Minibinder variants against a plasmid stabilization system protein

The target is a plasmid stabilization system protein from Methanomicrobiales, possibly a single domain of it.

Target sequence: MKPFDIVIIPPAERDLARLDPPSAQRIQKALADLAHEENPYRFLKRLEGNHTPPFFSLRVGKYRAILKIHNERLIIIVIEVGPRRTVYRTF

Starting binder sequence: SRKEEALRLMIKLFRIHVIVYDTESEKAEKEFKKLARKIVKEYPKEDFDELLKLVKEREKPNFKDKFEFGDILDSFIVSFFRVYNEVKDE

Backbone model:
Amino acid sequence: MKPFDIVIIPPAERDLARLDPPSAQRIQKALADLAHEENPYRFLKRLEGNHTPPFFSLRVGKYRAILKIHNERLIIIVIEVGPRRTVYRTF
Amino acid sequence: SRKEEALRLMIKLFRIHVIVYDTESEKAEKEFKKLARKIVKEYPKEDFDELLKLVKEREKPNFKDKFEFGDILDSFIVSFFRVYNEVKDE
């Protein structure tokens, strides 16, 4: 089974760079682990909204990674990273 | 019309975001935040879904790579609603 590729867009790269290194490393490891899951959706919360494809949230301690997933392309795109209260929330 | 003005402001905001997307320009980020706060305060939340759809329709033809446009648009959406949430929390 082929794992997903992780793509971190430039604003999310900057989000990670602002975190302390241990926190950034934990988030990057969680993303790598997610990419190798047979069903990554088991570990994600679907966020409501009118965006297509839908956004998902991955919890890593006090942090969240906001993602979208292209199943046909086997790509997980990291859109935003940050504490729960600062990242995109269901509205 | 009021709706056309809102759309004009959202398109302007999107274009500022394109500048922010690949850069660390503090000036562009401040301009984005200032305009986004104005829009969030002047228009009801119910308007934003339609406005974002219209921005997508109007701006997509300006990009050759549809996946790059999608990434930029998604970044724009999260950045806009981050400002929305900040205003609501005040």

All structures and outcomes here are computed, so each ranking reflects a predicted interface and not a laboratory measurement.

Variant 1. The starting binder is the first template, and it receives F67A and D89L, both in helix 4. Binder Phe67 rests against target Arg73, and binder Asp89 forms a salt bridge with target Arg89. The variant ranks far worse. It cannot be placed on the target with confidence, so its new contacts are unknown. Losing an aromatic surface or a charge pair could each be costly, and the two effects cannot be separated here.

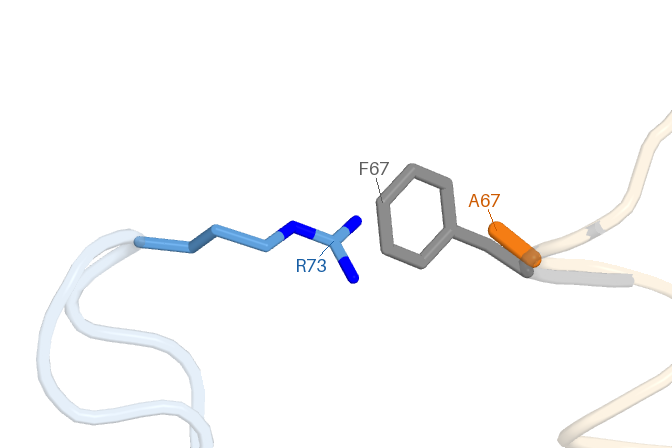
F67A near target Arg73, with the variant laid onto the template's pose, the old side chain gray, the new one orange and target residues blue. Each close-up shows one of several predicted models, with close polar atoms joined by dashes; the text follows the consensus of the predictions, so the two can differ.

Variant 2. E24Q changes a binder loop residue that lies against target Arg14. V78I changes a helix 4 residue nestled among target Phe55, Ile79, Glu80 and Tyr88. Together they rank far worse, and no reliable binding geometry emerges. Both swaps are chemically modest, but isoleucine may crowd a site that fits valine, and glutamine gives up a negative charge beside an arginine.

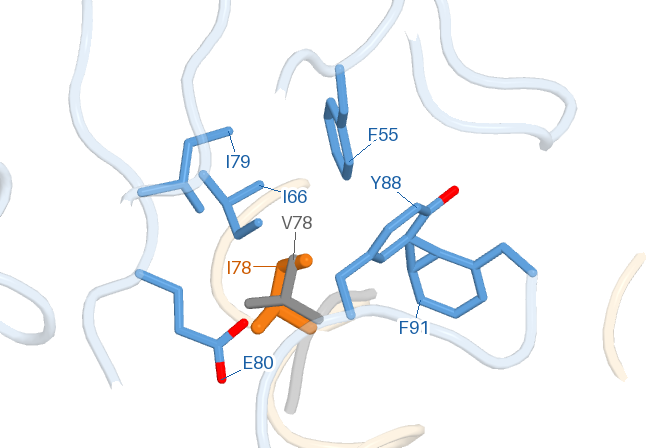
V78I among target Phe55, Ile66, Ile79, Glu80, Tyr88 and Phe91.

Variant 3. D89N alone alters the binder's salt-bridge partner for target Arg89. This ranks worse, with the binder's placement uncertain. Asparagine keeps roughly the shape of aspartate without its charge, which suggests that the charge is useful at this end of helix 4.

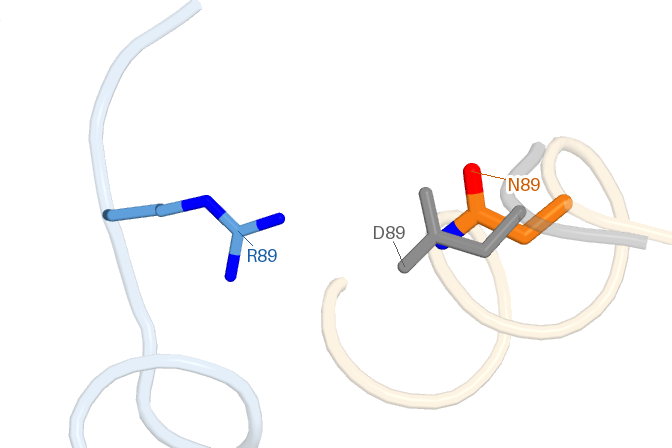
D89N beside target Arg89.

Variant 4. Two helix 4 swaps come together, D71E and F81M. Binder Asp71 touches target Ile9 and pairs with target Lys68, while binder Phe81 lies against target Tyr88 and Phe91. The result ranks far worse, and the model finds no convincing arrangement of the complex. The longer acid may fit poorly beside Ile9, or methionine may be a poor substitute for the ring, but neither is tested alone.

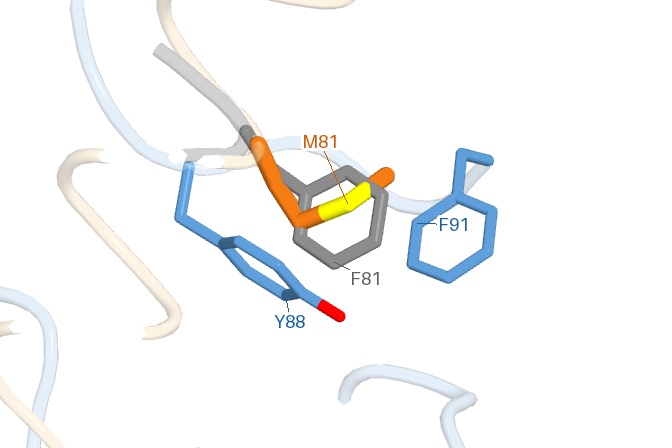
F81M near target Tyr88 and Phe91, with the variant laid onto the template's pose.

Variant 5. E57K reverses the charge of a binder helix 3 residue that has no consistent contact with the target. It ranks worse and leaves the docking in doubt. Contacts do not explain this, although added positive charge could be unwelcome near a target site rich in arginine and lysine.

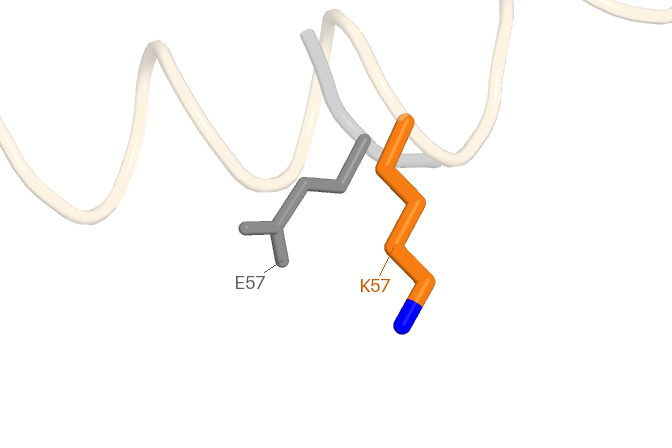
E57K, with no target residue close enough to be drawn.

Variant 6. L52F puts an aromatic ring at another helix 3 position, where binder Leu52 makes no lasting contact with the target. The variant ranks better and becomes the template. Binder Phe52 makes no lasting contact either, so the interface offers no direct explanation. The larger side chain may change how the binder's own helices settle together.

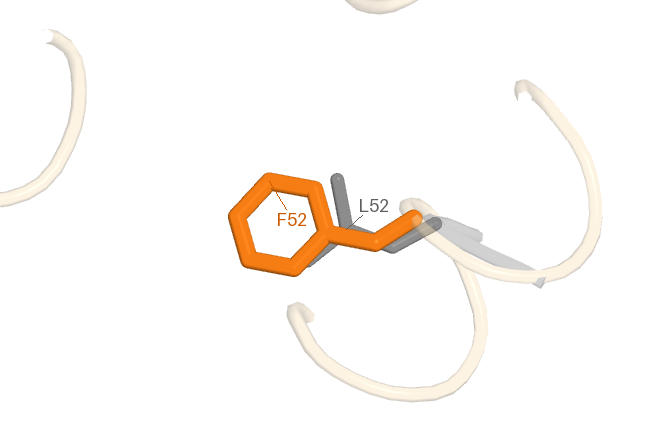
L52F, with no target residue near enough to appear.

Variant 7. D49P and R82Y go onto the Phe52 template. Binder Asp49, in helix 3, only grazes target Asn50. Binder Arg82, in helix 4, forms salt bridges with target Asp15 and Glu80 and a hydrogen bond to the backbone of target Val81, though it also lies near the like charge of target Arg18. The pair ranks far worse, with no trustworthy pose. Proline tends to disrupt helices and tyrosine cannot form salt bridges, so either swap could be responsible.

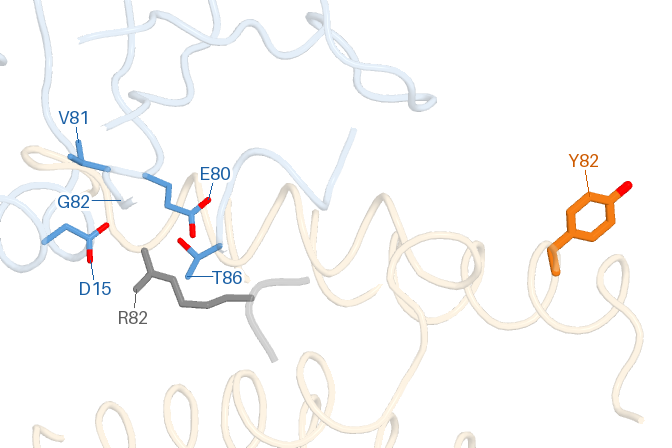
R82Y near target Asp15, Glu80 and Val81, with the variant laid onto the template's pose.

Variant 8. G70S adds a small side chain in helix 4, where binder Gly70 brushes target Lys68. R82Q replaces the binder arginine that pairs with target Asp15 and Glu80. This variant also ranks far worse, and its position on the target is unresolved. Both variants that remove the charge at binder position 82 fare poorly, consistent with a need for it, but each carries a second swap.

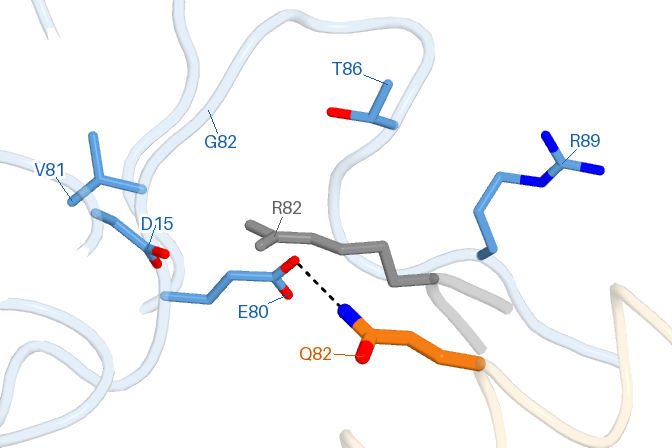
R82Q near target Asp15, Glu80, Val81 and Thr86.

Variant 9. The swaps are D74E and F81Y, both in helix 4. Binder Asp74 sits against target Phe55, Lys68 and Ile79 and forms a salt bridge with that lysine. In this template, binder Phe81 has no steady partner on the target. The ranking is far worse, and no dependable complex is predicted. Glutamate keeps the charge but may carry it too far for this snug site, while tyrosine adds a polar group to an already large side chain.

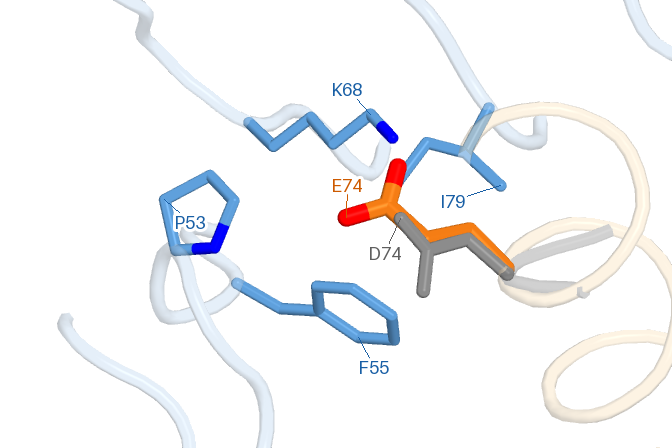
D74E near target Phe55, Lys68 and Ile79, with the variant laid onto the template's pose.

Variant 10. G70N and D71E change neighbors in helix 4. Binder Gly70 has slight contact with target Lys68, and binder Asp71 pairs with the same lysine while touching target Ile9. They rank far worse, again without a credible placement. Added polar bulk may be hard to accommodate here, though neither Glu71 nor a larger residue at binder position 70 is ever tested separately.

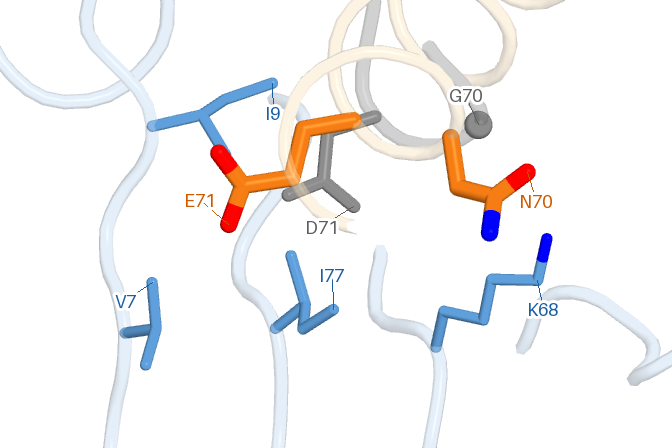
G70N and D71E near target Val7, Ile9, Lys68 and Ile77.

Variant 11. D49N neutralizes the binder aspartate that grazes target Asn50, and F81A removes a binder ring with no steady contact in this template. The variant ranks better, and both swaps are carried forward. Binder Ala81 lies against target Tyr88 and Phe91, and binder Asn49 lightly touches Phe91. Binder Phe48, Phe52 and Phe80 now also meet target Phe91, while binder Val78 loses target Phe55. A plausible reading is that the small alanine makes room for the target's terminal ring to settle among the binder's aromatic residues. Removing the charge at binder position 49 may contribute too.

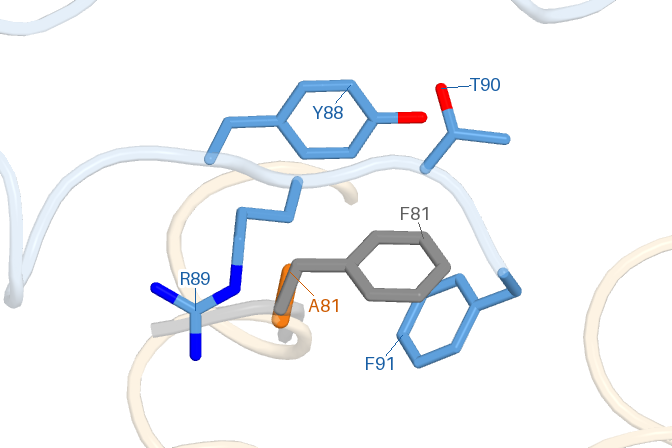
F81A beside target Tyr88, Arg89, Thr90 and Phe91.

Variant 12. E24G removes the binder loop side chain that rests on target Arg14. D71L replaces the binder aspartate that touches target Ile9 and pairs with target Lys68. This combination ranks far better and is the new template. Binder Leu71 nestles against target Ile9 and Ile77, while binder Gly24 only skims Arg14. Binder Ile77 and Val78 gain contact with target Phe55, and binder Asn49 sits more firmly against target Phe91. Binder Val78 and Ala81 lose their side-chain contact with target Tyr88, and binder Arg82 loses its bridge to target Asp15. Leucine probably suits the two isoleucines better than an acid does, particularly as binder Asp74 still pairs with Lys68. Glycine may also relax the loop, so the credit cannot be assigned to one swap.

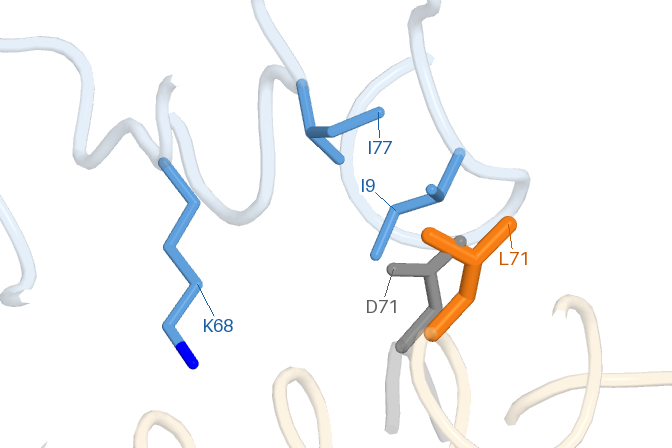
D71L beside target Ile9, Lys68 and Ile77.

Variant 13. N49I replaces binder Asn49, which in this template touches target Phe91 and hydrogen-bonds to its backbone. The swap ranks worse. Binder Ile49 makes only glancing contact with target Asn50. Binder Ile77 loses target Phe55 and binder Val78 loses target Ile66, although contacts with target His70 and Tyr88 appear. Isoleucine has no side-chain group for hydrogen bonding, and its branched shape may also disturb the fit nearby.

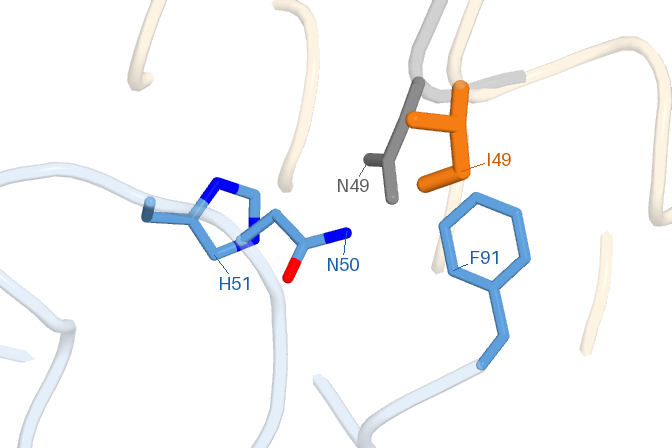
N49I near target Asn50, His51 and Phe91.

Variant 14. N49Y puts a large aromatic residue in place of the same binder asparagine, the partner of target Phe91 and its backbone. It too ranks worse. Binder Tyr49 contacts target Asn50 and Phe91 and hydrogen-bonds to both backbones. However, binder Val78 again loses target Ile66, and binder Asn85 loses its hydrogen bond to the backbone of target Arg89. Hydrogen bonding alone is therefore not enough at this position. Taken with isoleucine, the result suggests that a compact polar residue best preserves the seating of helix 4.

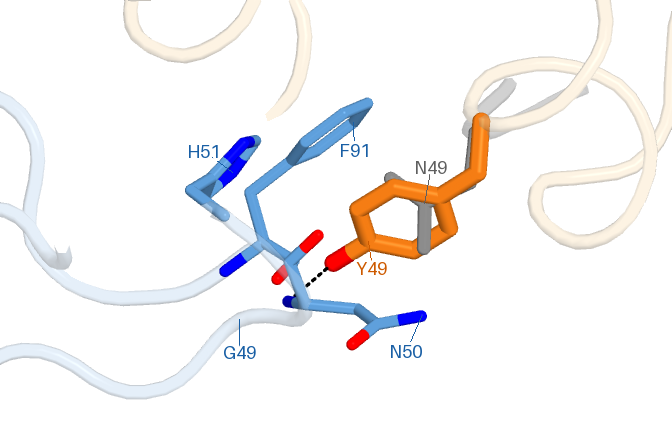
N49Y near target Gly49, Asn50, His51 and Phe91.

Variant 15. Y21M changes binder Tyr21 in helix 1, which covers target Ile9, Pro10 and Pro11 and hydrogen-bonds through its backbone to target Arg14. The variant ranks far worse. Binder Met21 keeps Ile9 and Pro11 but loses Pro10, and the backbone bonds from binder positions 20 and 21 to Arg14 disappear. That arginine instead engages binder Gly24 and Glu26. Aromatic rings stack well on proline, and a flexible methionine probably cannot hold this end of helix 1 in the same way.

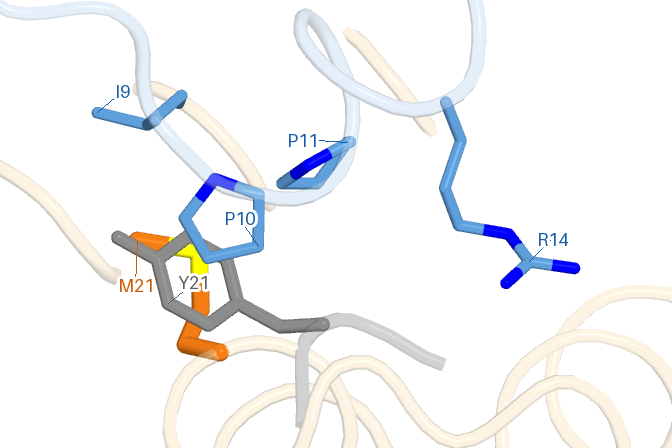
Y21M beside target Ile9, Pro10, Pro11 and Arg14.

Variant 16. V20D and A81I are made together. Binder Val20 hydrogen-bonds through its backbone to target Arg14, and binder Ala81 sits against target Thr90 and Phe91. The pair ranks worse than the template. Binder Asp20 and Glu29 form salt bridges with Arg14, but binder Tyr21 loses its backbone bond to it. Binder Ile81 touches target Tyr88 and Phe91, while binder Asn49 no longer rests against Phe91 and binder Val78 loses target Ile66. The new charge pairs may displace a better arrangement, or isoleucine may crowd the space around Phe91.

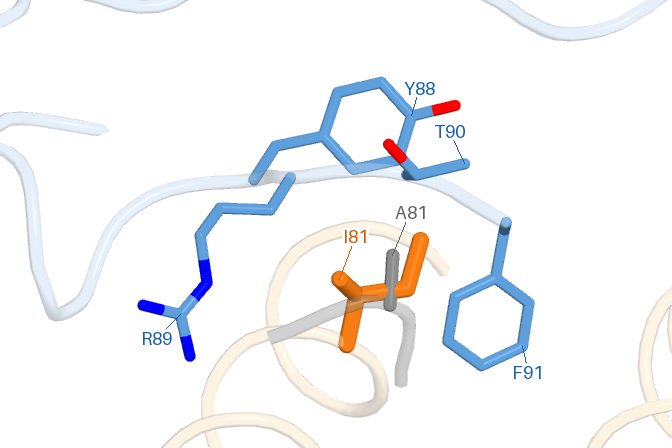
A81I beside target Tyr88, Arg89, Thr90 and Phe91.

Variant 17. T23W enlarges a helix 1 residue of the binder that only brushes target Arg14. It ranks far worse. Binder Trp23 is just as loosely engaged with Arg14. Farther away, binder Phe67 gains target His70 and Ile77, while the binder's Val78 contact with target Ile66 and its Asn85 bond to target Arg89 are lost. The local contacts do not explain so large a drop, though the bulky ring may shift the binder's helices.

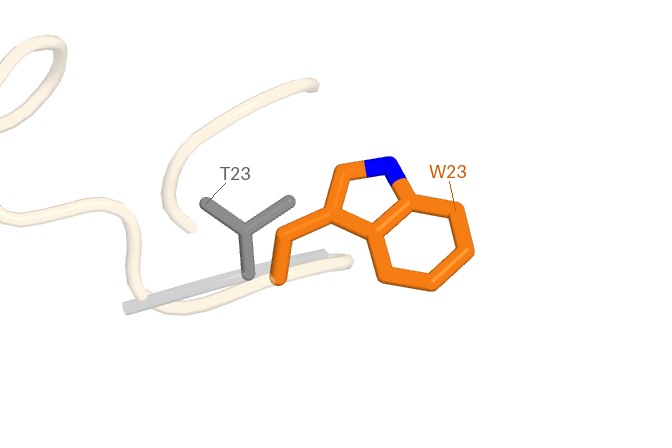
T23W, with no target residue close enough to be shown.

Variant 18. D74V and A81R both alter helix 4. Binder Asp74 lies against target Phe55 and forms a salt bridge with target Lys68, and binder Ala81 touches target Thr90 and Phe91. The variant ranks far worse. The binder shifts on the target, leaving Val74 against target Ile79 and Arg81 against target Phe91. Binder Tyr21 loses target Ile9 and Pro11, and binder Val20 loses its bond to target Arg14. Lys68 is deprived of its acidic partner just as a long, charged side chain enters a space that suits alanine, and either change could drive the shift.

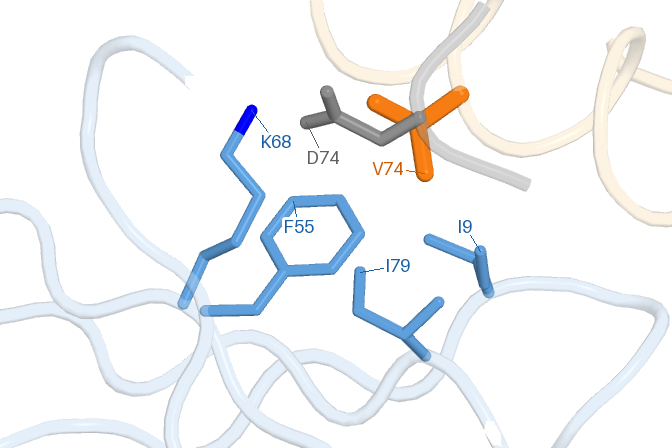
D74V near target Ile9, Phe55, Lys68 and Ile79.

Variant 19. K45E reverses the charge of binder Lys45, which leans on target Phe91 from helix 3. D74S shortens the binder aspartate that contacts target Phe55 and pairs with target Lys68. The two swaps rank worse. Binder Glu45 has no consistent target contact. Binder Ser74 keeps both neighbors, but a hydrogen bond replaces the salt bridge to Lys68. The drop could come from the lost charge pair, the lost contact with Phe91, or both.

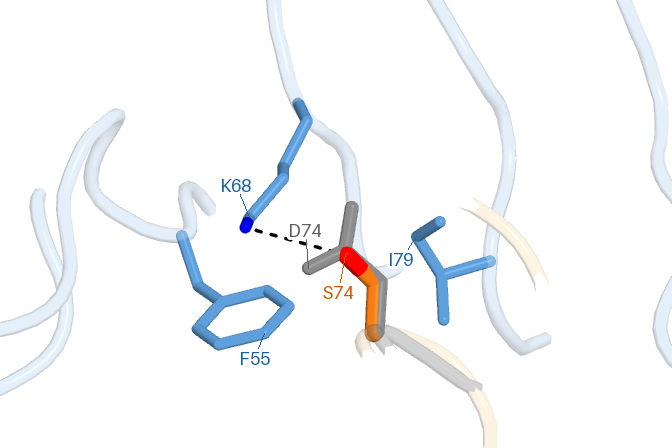
D74S beside target Phe55, Lys68 and Ile79.

The best design is variant 12, which carries E24G, D49N, L52F, D71L and F81A. It ranks far better than the starting binder, and its interface is predicted with confidence.

Final binder sequence: SRKEEALRLMIKLFRIHVIVYDTGSEKAEKEFKKLARKIVKEYPKEDFNELFKLVKEREKPNFKDKFEFGLILDSFIVSFARVYNEVKDE

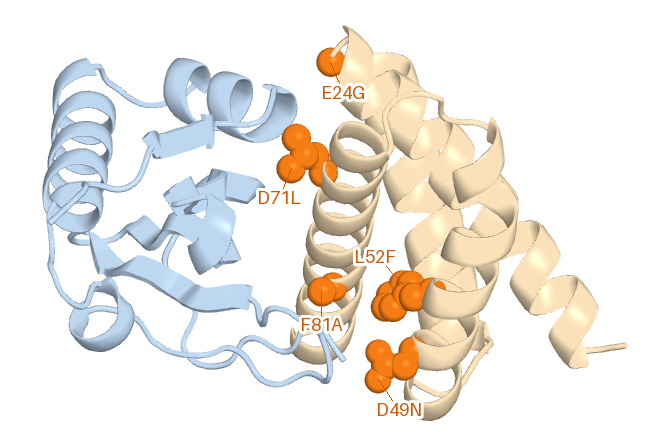
The final complex, with the target pale blue, the binder pale orange and the side chains that differ from the start shown as orange spheres.

The predictions favor a binder whose helix 4 lays nonpolar side chains across the target's strands. Binder Leu71 meets target Ile9 and Ile77, binder Ile77 meets target His51 and Phe55, and binder Val78 sits among target Phe55, Ile66, Ile79 and Glu80. Charged residues flank this patch, with binder Asp74 pairing with target Lys68, binder Arg82 with target Glu80, and binder Asp89 with target Arg85 in the final model. Variants that alter these charged positions all rank lower, although only Asp89 is tested alone, on the starting design.

Two further sites appear to carry the interface. Target Phe91 is surrounded by binder Lys45, Phe48, Phe52, Phe80 and Tyr84, and the predictions favor a small alanine at binder position 81 and a compact, polar asparagine at position 49 beside it. Target Ile9, Pro10 and Pro11 favor the aromatic ring of binder Tyr21, with the binder's backbone at positions 20 and 21 accepting hydrogen bonds from target Arg14.

The predictions argue against replacing the binder's Tyr21 ring with a flexible chain, placing tryptophan at position 23, or putting larger, more hydrophobic residues at position 49. On the weaker evidence of paired swaps, they also discourage bulk at binder positions 70, 78 and 81 and an acid at position 71. Extra hydrogen bonds or salt bridges do not ensure a better predicted interface when the existing fit is disturbed.